# Side-chain swaps in a nanobody against ribosomal protein S9

The target is bacterial 30S ribosomal protein S9: MAIQQNYGTGRRKTSAARVFLRKGSGAIEVNGKTLEQFFGRETSRMIVRQPLELTQSADKFDIKVTVAGGGITGQAGAIRLGIARALIEYDETLKQPLRKAGFVTRDAREVERLNLVS

The binder is a nanobody that starts as: QVQLQESGGGLVQAGGSLRLSCAVSGSGFRILGMDWYRQAPGKQRELVASLDSDGGTAYADSVKGRFTITRDNAKNTVYLQMNSLKPEDTAVYYCHAVVRYYSQGRLADQYWGQGTQVTVSS

Structure prediction before any mutation:
């Protein structure tokens, strides 16, 4: 069965992240590893958690992330943006606080319309 | 239902090239993103290349500069052009799609193809 999830993407430098949220207990998985296994630096882990802390959502979701490209700093930023966007898909009222904190910008390059016909 | 059908795998000598195809069928959805993954025996499935709906791409470091993900909207098909192949590229390659059904608001689903084998001999 397909599992429905809130979804967001983020890009920073050459890094791109896909973020999937579902209700859960706060587990974060990046490319099949725990957040601690994937990011050795506490500052990178903190960057990833920022949108969740701001919105008091740190233990509300299980989050799966796939990320490719770039270095550690770009990847952490891409993931943060993806998480912020997925949170906005979950609850539009989170858009203004996330934007004010600088965790999300309007992405003119993100188009939800299909490039492939279906 | 979304269905993904990979093709184009096979046996190739090191240094060679292959183009994988992933045909997308079904109705009632938008494609939000398409990816290629691979899984070698005894290893975890890994992301190889991603393509966003706006055409943005990203690649695993191990394939950057050698692999290119592209799309042909007229054929509802995504490709992975694999050049300068190495024995380490031997794996089953899977197509992956992120879709949004028109009936489901802003929720997203993921779908996988059944995979196509790529074997690179030295």
């Amino acid at each position: 069965m397909a599992i429905q999830q809130n979804y967001g993407t983020g890009r920073r430098k050459t890094s791109a992240a896909r973020v999937f949220l579902r209700k859960g207990s706060g587990a974060i998985e990046v490319n099949g590893k725990t957040l601690e296994q994937f990011f050795g630096r506490e500052t990178s882990r903190m960057i990833v958690r920022q949108p969740l802390e701001l919105t008091q959502s740190a233990d509300k979701f299980d989050i799966k992330v796939t990320v490719a490209g770039g270095g550690i700093t770009g990847q952490a930023g891409a993931i943060r943006l993806g998480i912020a966007r997925a949170l906005i898909e979950y609850d539009e009222t989170l858009k203004q606080p996330l934007r004010k904190a600088g965790f999300v910008t309007r992405d003119a390059r993100e188009v939800e319309r299909l490039n492939l016909v279906s | 239902q979304v269905q993904l059908q990979e093709s184009g795998g096979g046996l190739v000598q090191a240094g060679g090239s292959l183009r994988l195809s992933c045909a997308v069928s079904g109705s009632g959805f938008r494609i939000l993103g398409m990816d290629w993954y691979r899984q070698a025996p005894g290893k975890q499935r890994e992301l190889v290349a991603s393509l966003d709906s706006d055409g943005g791409t990203a690649y695993a470091d191990s394939v950057k500069g050698r692999f290119t993900i592209t799309r042909d909207n007229a054929k509802n098909t995504v490709y992975l052009q694999m050049n300068s192949l190495k024995p380490e590229d031997t794996a089953v390659y899977y197509c992956h799609a992120v879709v949004r059904y028109y009936s489901q608001g802003r929720l997203a689903d993921q779908y996988w193809g059944q995979g196509t084998q790529v074997t690179v001999s030295s």

Both chains are numbered sequentially, without an antibody numbering scheme. All structures and outcomes here are computed predictions, and none has been measured.

The site centers on target strands bearing Y7, R11, R18 and F20, flanked by the N-terminus, a helix carrying E89, and the C-terminal tail. The binder's CDR1 runs from the tail to the strands, CDR2 faces R11 and R18, and CDR3 follows the N-terminal segment.

## The target's tail, aromatic patch and helix

Given F29->W + R30->E, the model expects essentially unaltered binding, and the starting design stays. Binder F29 only grazes target S118, and tryptophan finds no stable partner. Glutamate removes the like-charge pairing of binder R30 with target R113, but also most of their packing, so gain and loss may cancel.

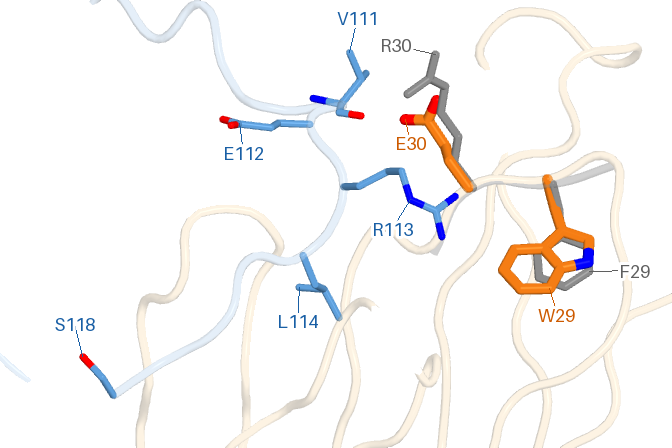
F29->W + R30->E near target R113 and S118, with old side chains in gray, new ones in orange and target residues in blue. These views use one predicted model apiece and draw its polar contacts as dashes; only those that persist from model to model count as bonds in the text.

Our calculations indicate that V98->Y strongly disfavors complex formation. Binder V98 in CDR3 packs against target Y7 and F20, whereas the variant cannot be placed reliably. A space that suits a compact valine probably has no room for a phenol ring.

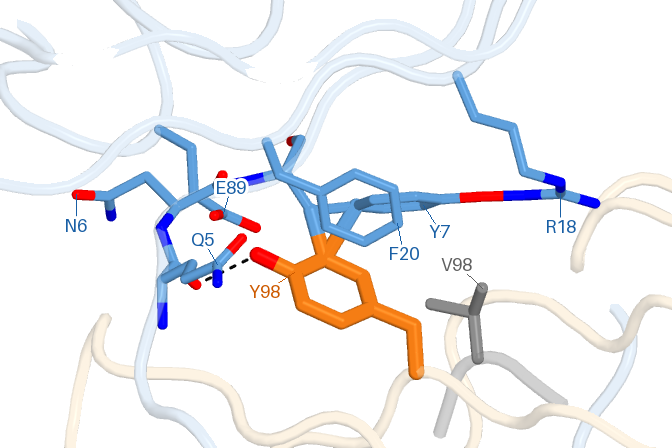
V98->Y beside target Y7, R18 and F20.

Introducing R100->H is predicted to lower binding. Binder R100 forms a salt bridge with target E89, while the shorter, mostly neutral histidine holds no lasting contact. The hydrogen bond from binder Q104 to target Q4 also disappears, though the lost charge pairing seems the likelier cause.

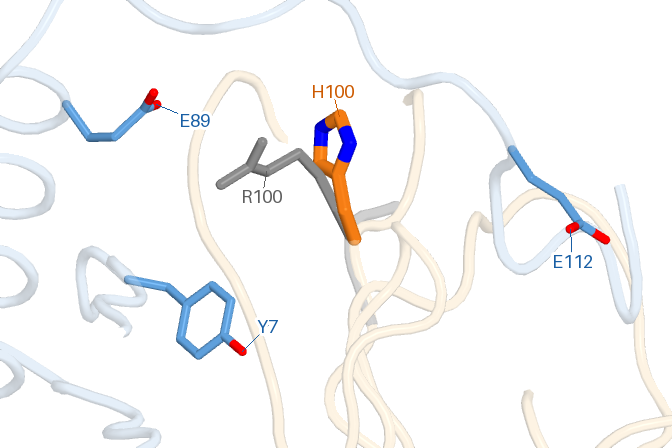
R100->H with target Y7, E89 and E112.

## Around the target's R11 and R18

D52->I weakens predicted binding. Binder D52 in CDR2 forms salt bridges with target R11 and R18. Isoleucine instead packs on target T9 and A16, and the backbone hydrogen bond between binder Y59 and target G69 is lost. Nonpolar packing appears to be a poor substitute for a carboxylate between these arginines.

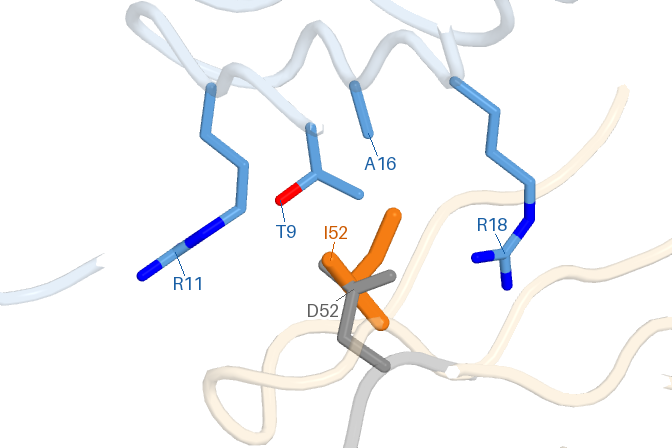
D52->I among target T9, R11, A16 and R18.

With D54->E + R106->Y, the model expects greatly diminished binding and finds no dependable pose. Binder D54 rests against target R109, and binder R106 forms a salt bridge with target E89. Tyrosine removes a complementary charge while glutamate only lengthens an acid, but their effects cannot be separated.

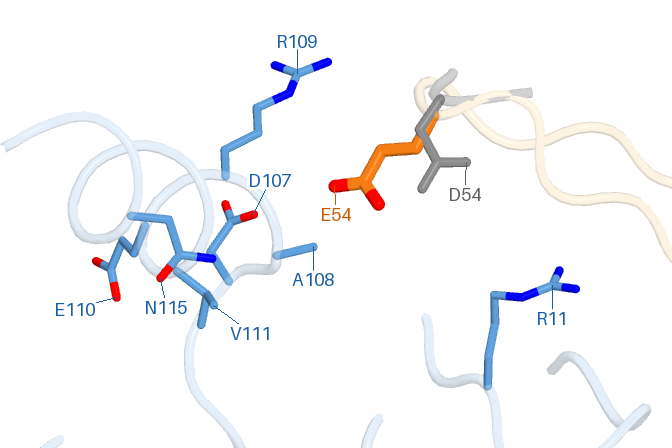
D54->E near target R11 and R109.

The calculations indicate that L51->F + V98->A works heavily against the complex, whose arrangement becomes uncertain. Binder L51 hydrogen-bonds to target R18 through its backbone, which a bulkier side chain might displace. Alanine at binder position 98 would offer less surface to target Y7 and F20. Either swap could be responsible.

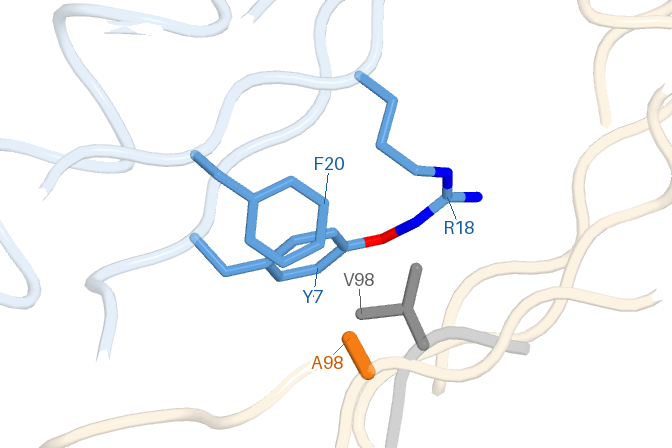
V98->A with target Y7, R18 and F20.

Introducing S50->L should leave binding about intact, according to the model. Binder S50 in CDR2 merely brushes target A16 and R18, and leucine packs against both. The larger side chain fits but brings no clear benefit, so it is not kept.

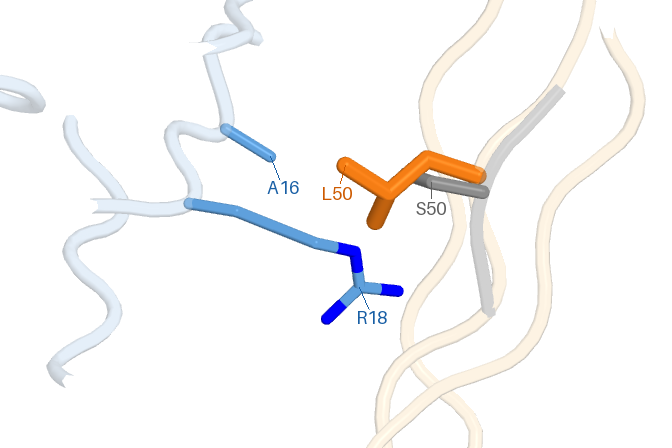
S50->L beside target A16 and R18.

D35->S + L51->I sharply weakens predicted binding. The salt bridge from binder D35 to target R18 becomes a hydrogen bond from serine, and isoleucine loses the backbone bond that binder L51 makes to the same arginine. The pose shifts, taking binder I31 off target L114 and L116. A looser hold on R18 is a plausible cause, though neither swap is tested alone.

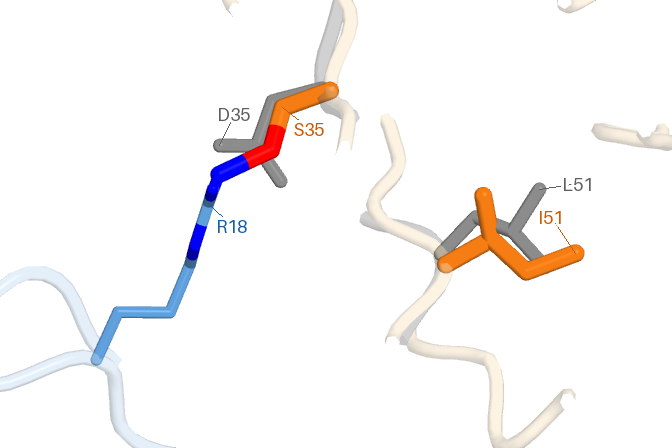
D35->S + L51->I around target R18.

Given R30->G + G33->I, the model expects much poorer binding and yields no trustworthy pose. Glycine removes the packing of binder R30 on target R113, while isoleucine adds branched bulk where binder G33 skims target R18. Since position 30 accepted glutamate, crowding at 33 is a reasonable suspect, although a new glycine could also loosen CDR1.

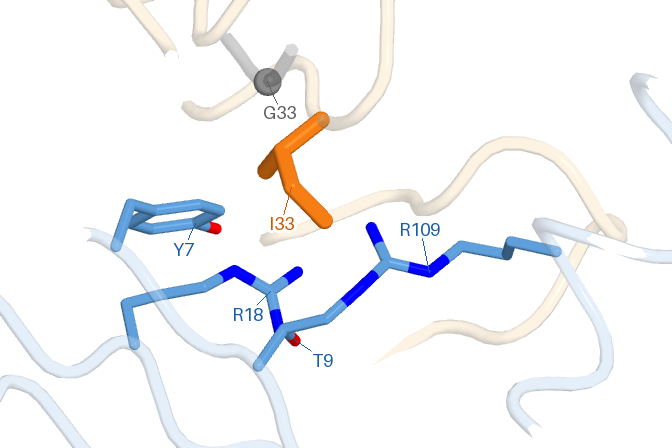
G33->I near target Y7, T9, R18 and R109.

Our calculations find G56->A roughly neutral toward complex formation. The added methyl group in CDR2 turns a glancing contact with target R11 into packing. However, binder I31 loses target L114, binder M34 loses target L116, and the backbone bond to target G69 goes, perhaps offsetting the gain. The starting design remains the best design so far.

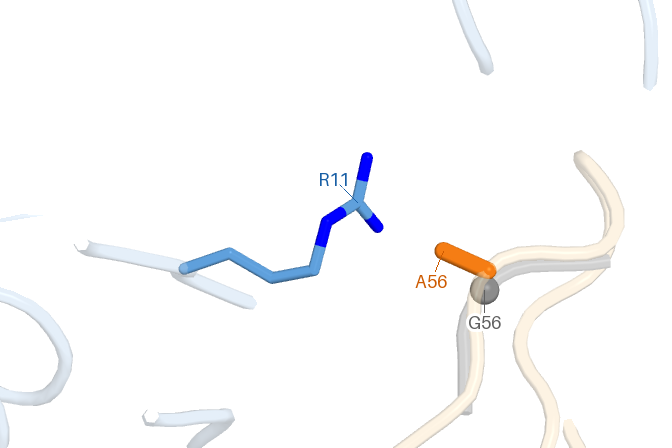
G56->A beside target R11.

## The target's N-terminus and strand surface

Introducing D109->N is predicted to raise binding, and the variant becomes the best design so far. Both side chains at this CDR3 position pack on target A2, while binder R30 and M34 lose their packing on the target's tail. These contacts do not explain the gain. Shedding a charge beside a nonpolar residue may make burial less costly.

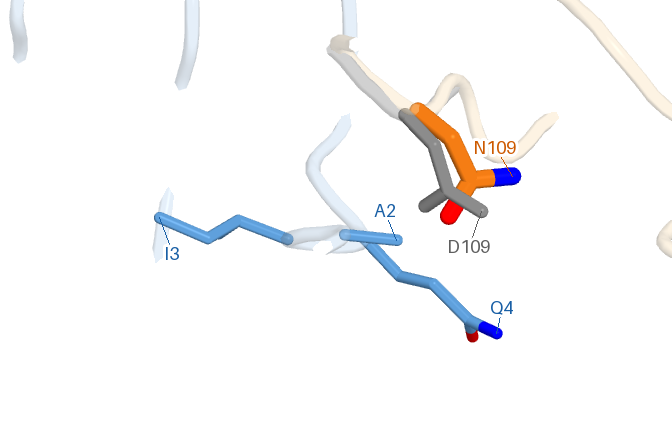
D109->N next to target A2, I3 and Q4.

On this new background, F29->Y + Y59->F leaves predicted binding about unchanged and is not adopted. Tyrosine at binder position 29, like tryptophan earlier, finds no lasting partner. The pose shifts, and binder position 59 trades its backbone bond with target G69 for faint contact with A68 and G69, suggesting that this bond is dispensable.

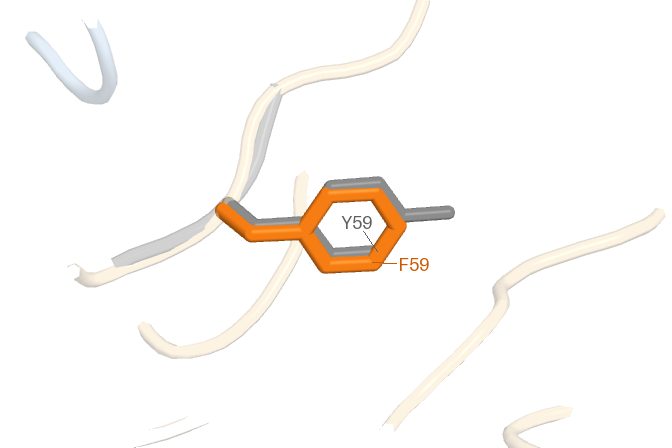
Y59->F, with no target residue near enough to be drawn.

For V98->R + R100->K, the model expects greatly diminished binding and cannot settle on a pose. Binder R100 now scarcely reaches target E89, and lysine preserves its charge. Suspicion therefore falls on position 98, where a long, charged side chain replaces the valine against target Y7 and F20, although this trial does not isolate it.

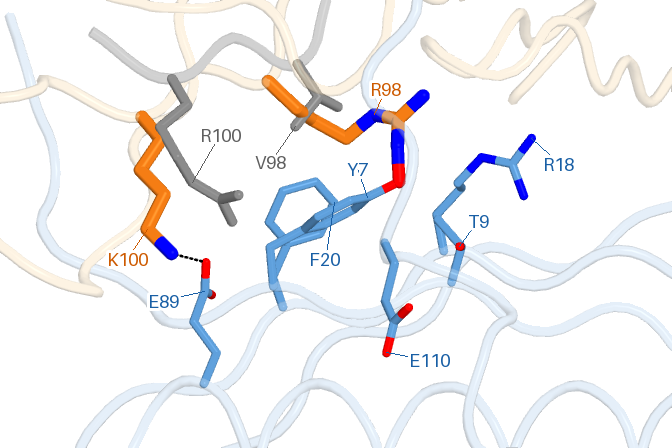
V98->R + R100->K with target Y7, F20 and E89.

The calculations indicate that Y102->Q + N109->G favors complex formation, and both swaps join the best design so far. Binder position 102 has no stable target contact before or after. Glycine at 109 replaces packing on target A2 with light contact along A2, I3 and Q4. Extra flexibility might help CDR3 settle, but the contacts offer no clear explanation, and neither swap can take sole credit.

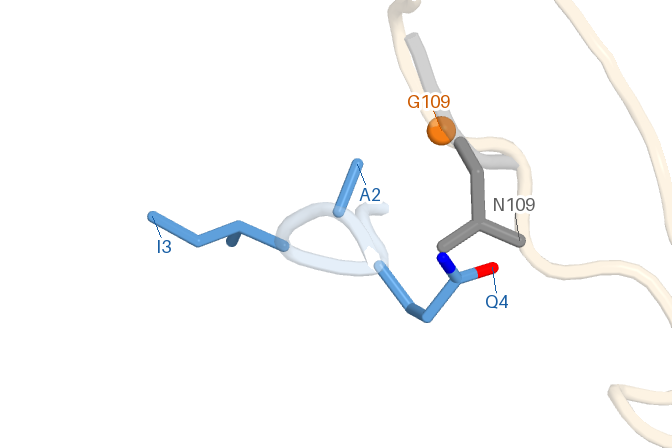
N109->G alongside target A2, I3 and Q4.

## The perimeter of the site

Introducing L32->I + R106->K is expected to lower binding. Binder position 32 packs on target Y7 either way. Binder R106 now forms salt bridges with target E89 and E92, whereas lysine keeps only packing on E89, and a regained bridge from binder R100 to E89 does not rescue the variant. Arginine's broad guanidinium group may span the acids better, though the isoleucine could also contribute.

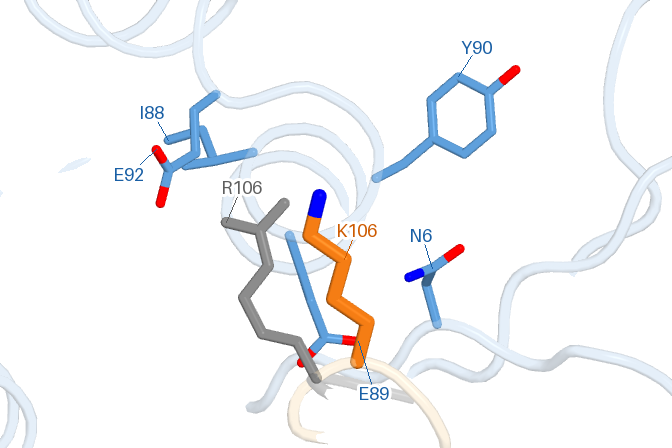
R106->K facing target E89 and E92.

A58->R + Q104->N greatly weakens predicted binding, leaving no credible pose. Binder A58 sits against target A68, and binder Q104 against target Q4. Arginine may overfill a close contact between alanines, or the shorter asparagine may fall short of its partner.

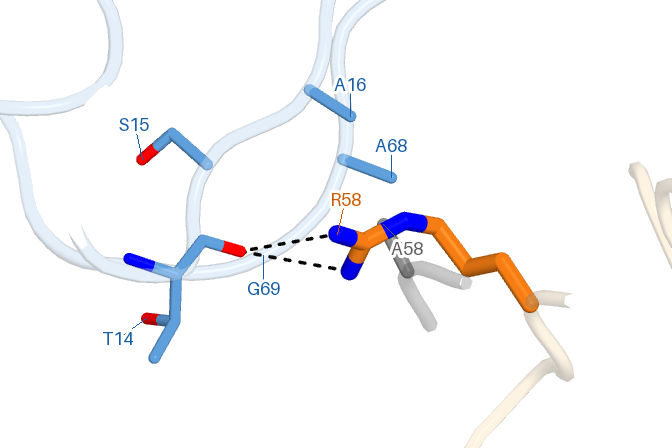
A58->R near target T14, A16, A68 and G69.

Given L107->Y, the model expects diminished binding. Leucine and tyrosine at this CDR3 position both pack along target Q4, Q5 and N6. Binder A108 gains a backbone hydrogen bond to target Q5, but binder Q104 loses its packing on Q4. The larger ring may disturb its neighbors, although the contacts explain the decline only partly.

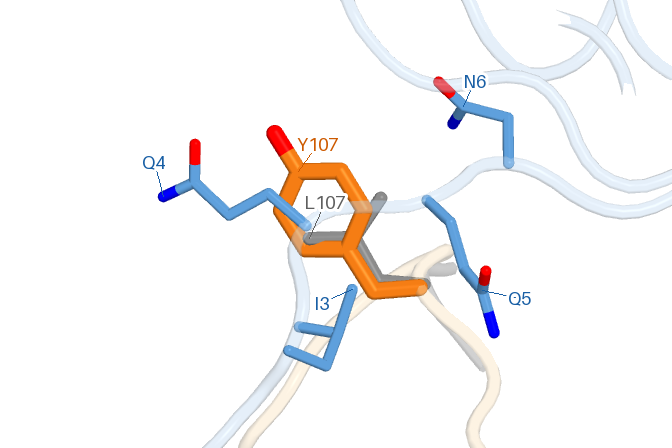
L107->Y along target Q4, Q5 and N6.

Our calculations indicate that I31->E strongly disfavors the complex, and no reliable pose emerges. Binder I31 by now only brushes target V117, so lost contact hardly accounts for the size of the effect. A carboxylate may be unwelcome near the nonpolar tail, or isoleucine may help shape CDR1.

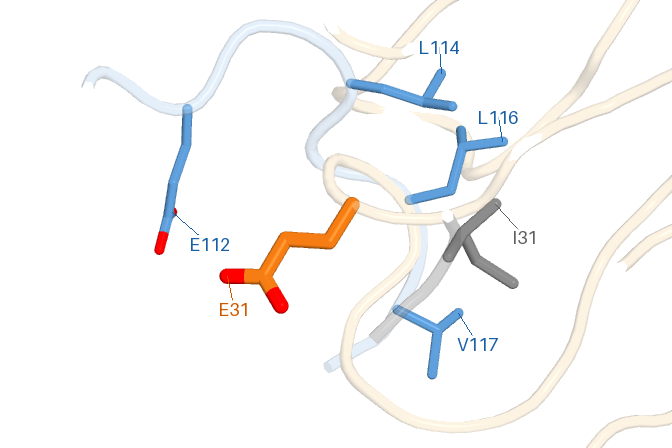
I31->E, laid onto the earlier design's pose, with target E112, L114, L116 and V117.

## What the target asks of a binder

The best design overall carries Y102->Q + D109->G and is predicted to bind far better than the start, with a confidently modelled interface.

Its sequence is: QVQLQESGGGLVQAGGSLRLSCAVSGSGFRILGMDWYRQAPGKQRELVASLDSDGGTAYADSVKGRFTITRDNAKNTVYLQMNSLKPEDTAVYYCHAVVRYQSQGRLAGQYWGQGTQVTVSS

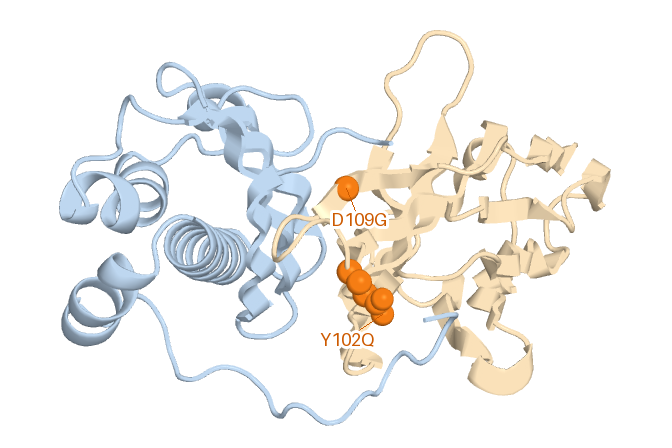
The final complex, with the target in pale blue, the binder in pale orange and side chains that differ from the start as orange spheres.

The predictions favor acids facing the target's arginines: binder D35 and D52 pair with R18, and binder D52 and D54 with R11. At the target's helix, they favor arginine at binder position 106, opposite E89 and E92, and arginine over histidine at 100.

Elsewhere they favor modest nonpolar side chains: binder V98 on target Y7 and F20, binder L32 on Y7, binder A58 on A68, and binder L107 along Q4 to N6. Backbone bonds from binder L51 to target R18 and from binder A108 to target Q5 complete this core. Binder position 109 fares better uncharged, with glycine alongside Q102 the best combination tried.

The models argue against aromatic bulk at binder positions 98 and 107, an acid at 31, and trading the acid at 52 for nonpolar packing. Swaps at 33, 35, 51 and 58 also warrant caution, although they fared badly only in combination. Extra packing at 50 or 56 is tolerated but brings no predicted gain.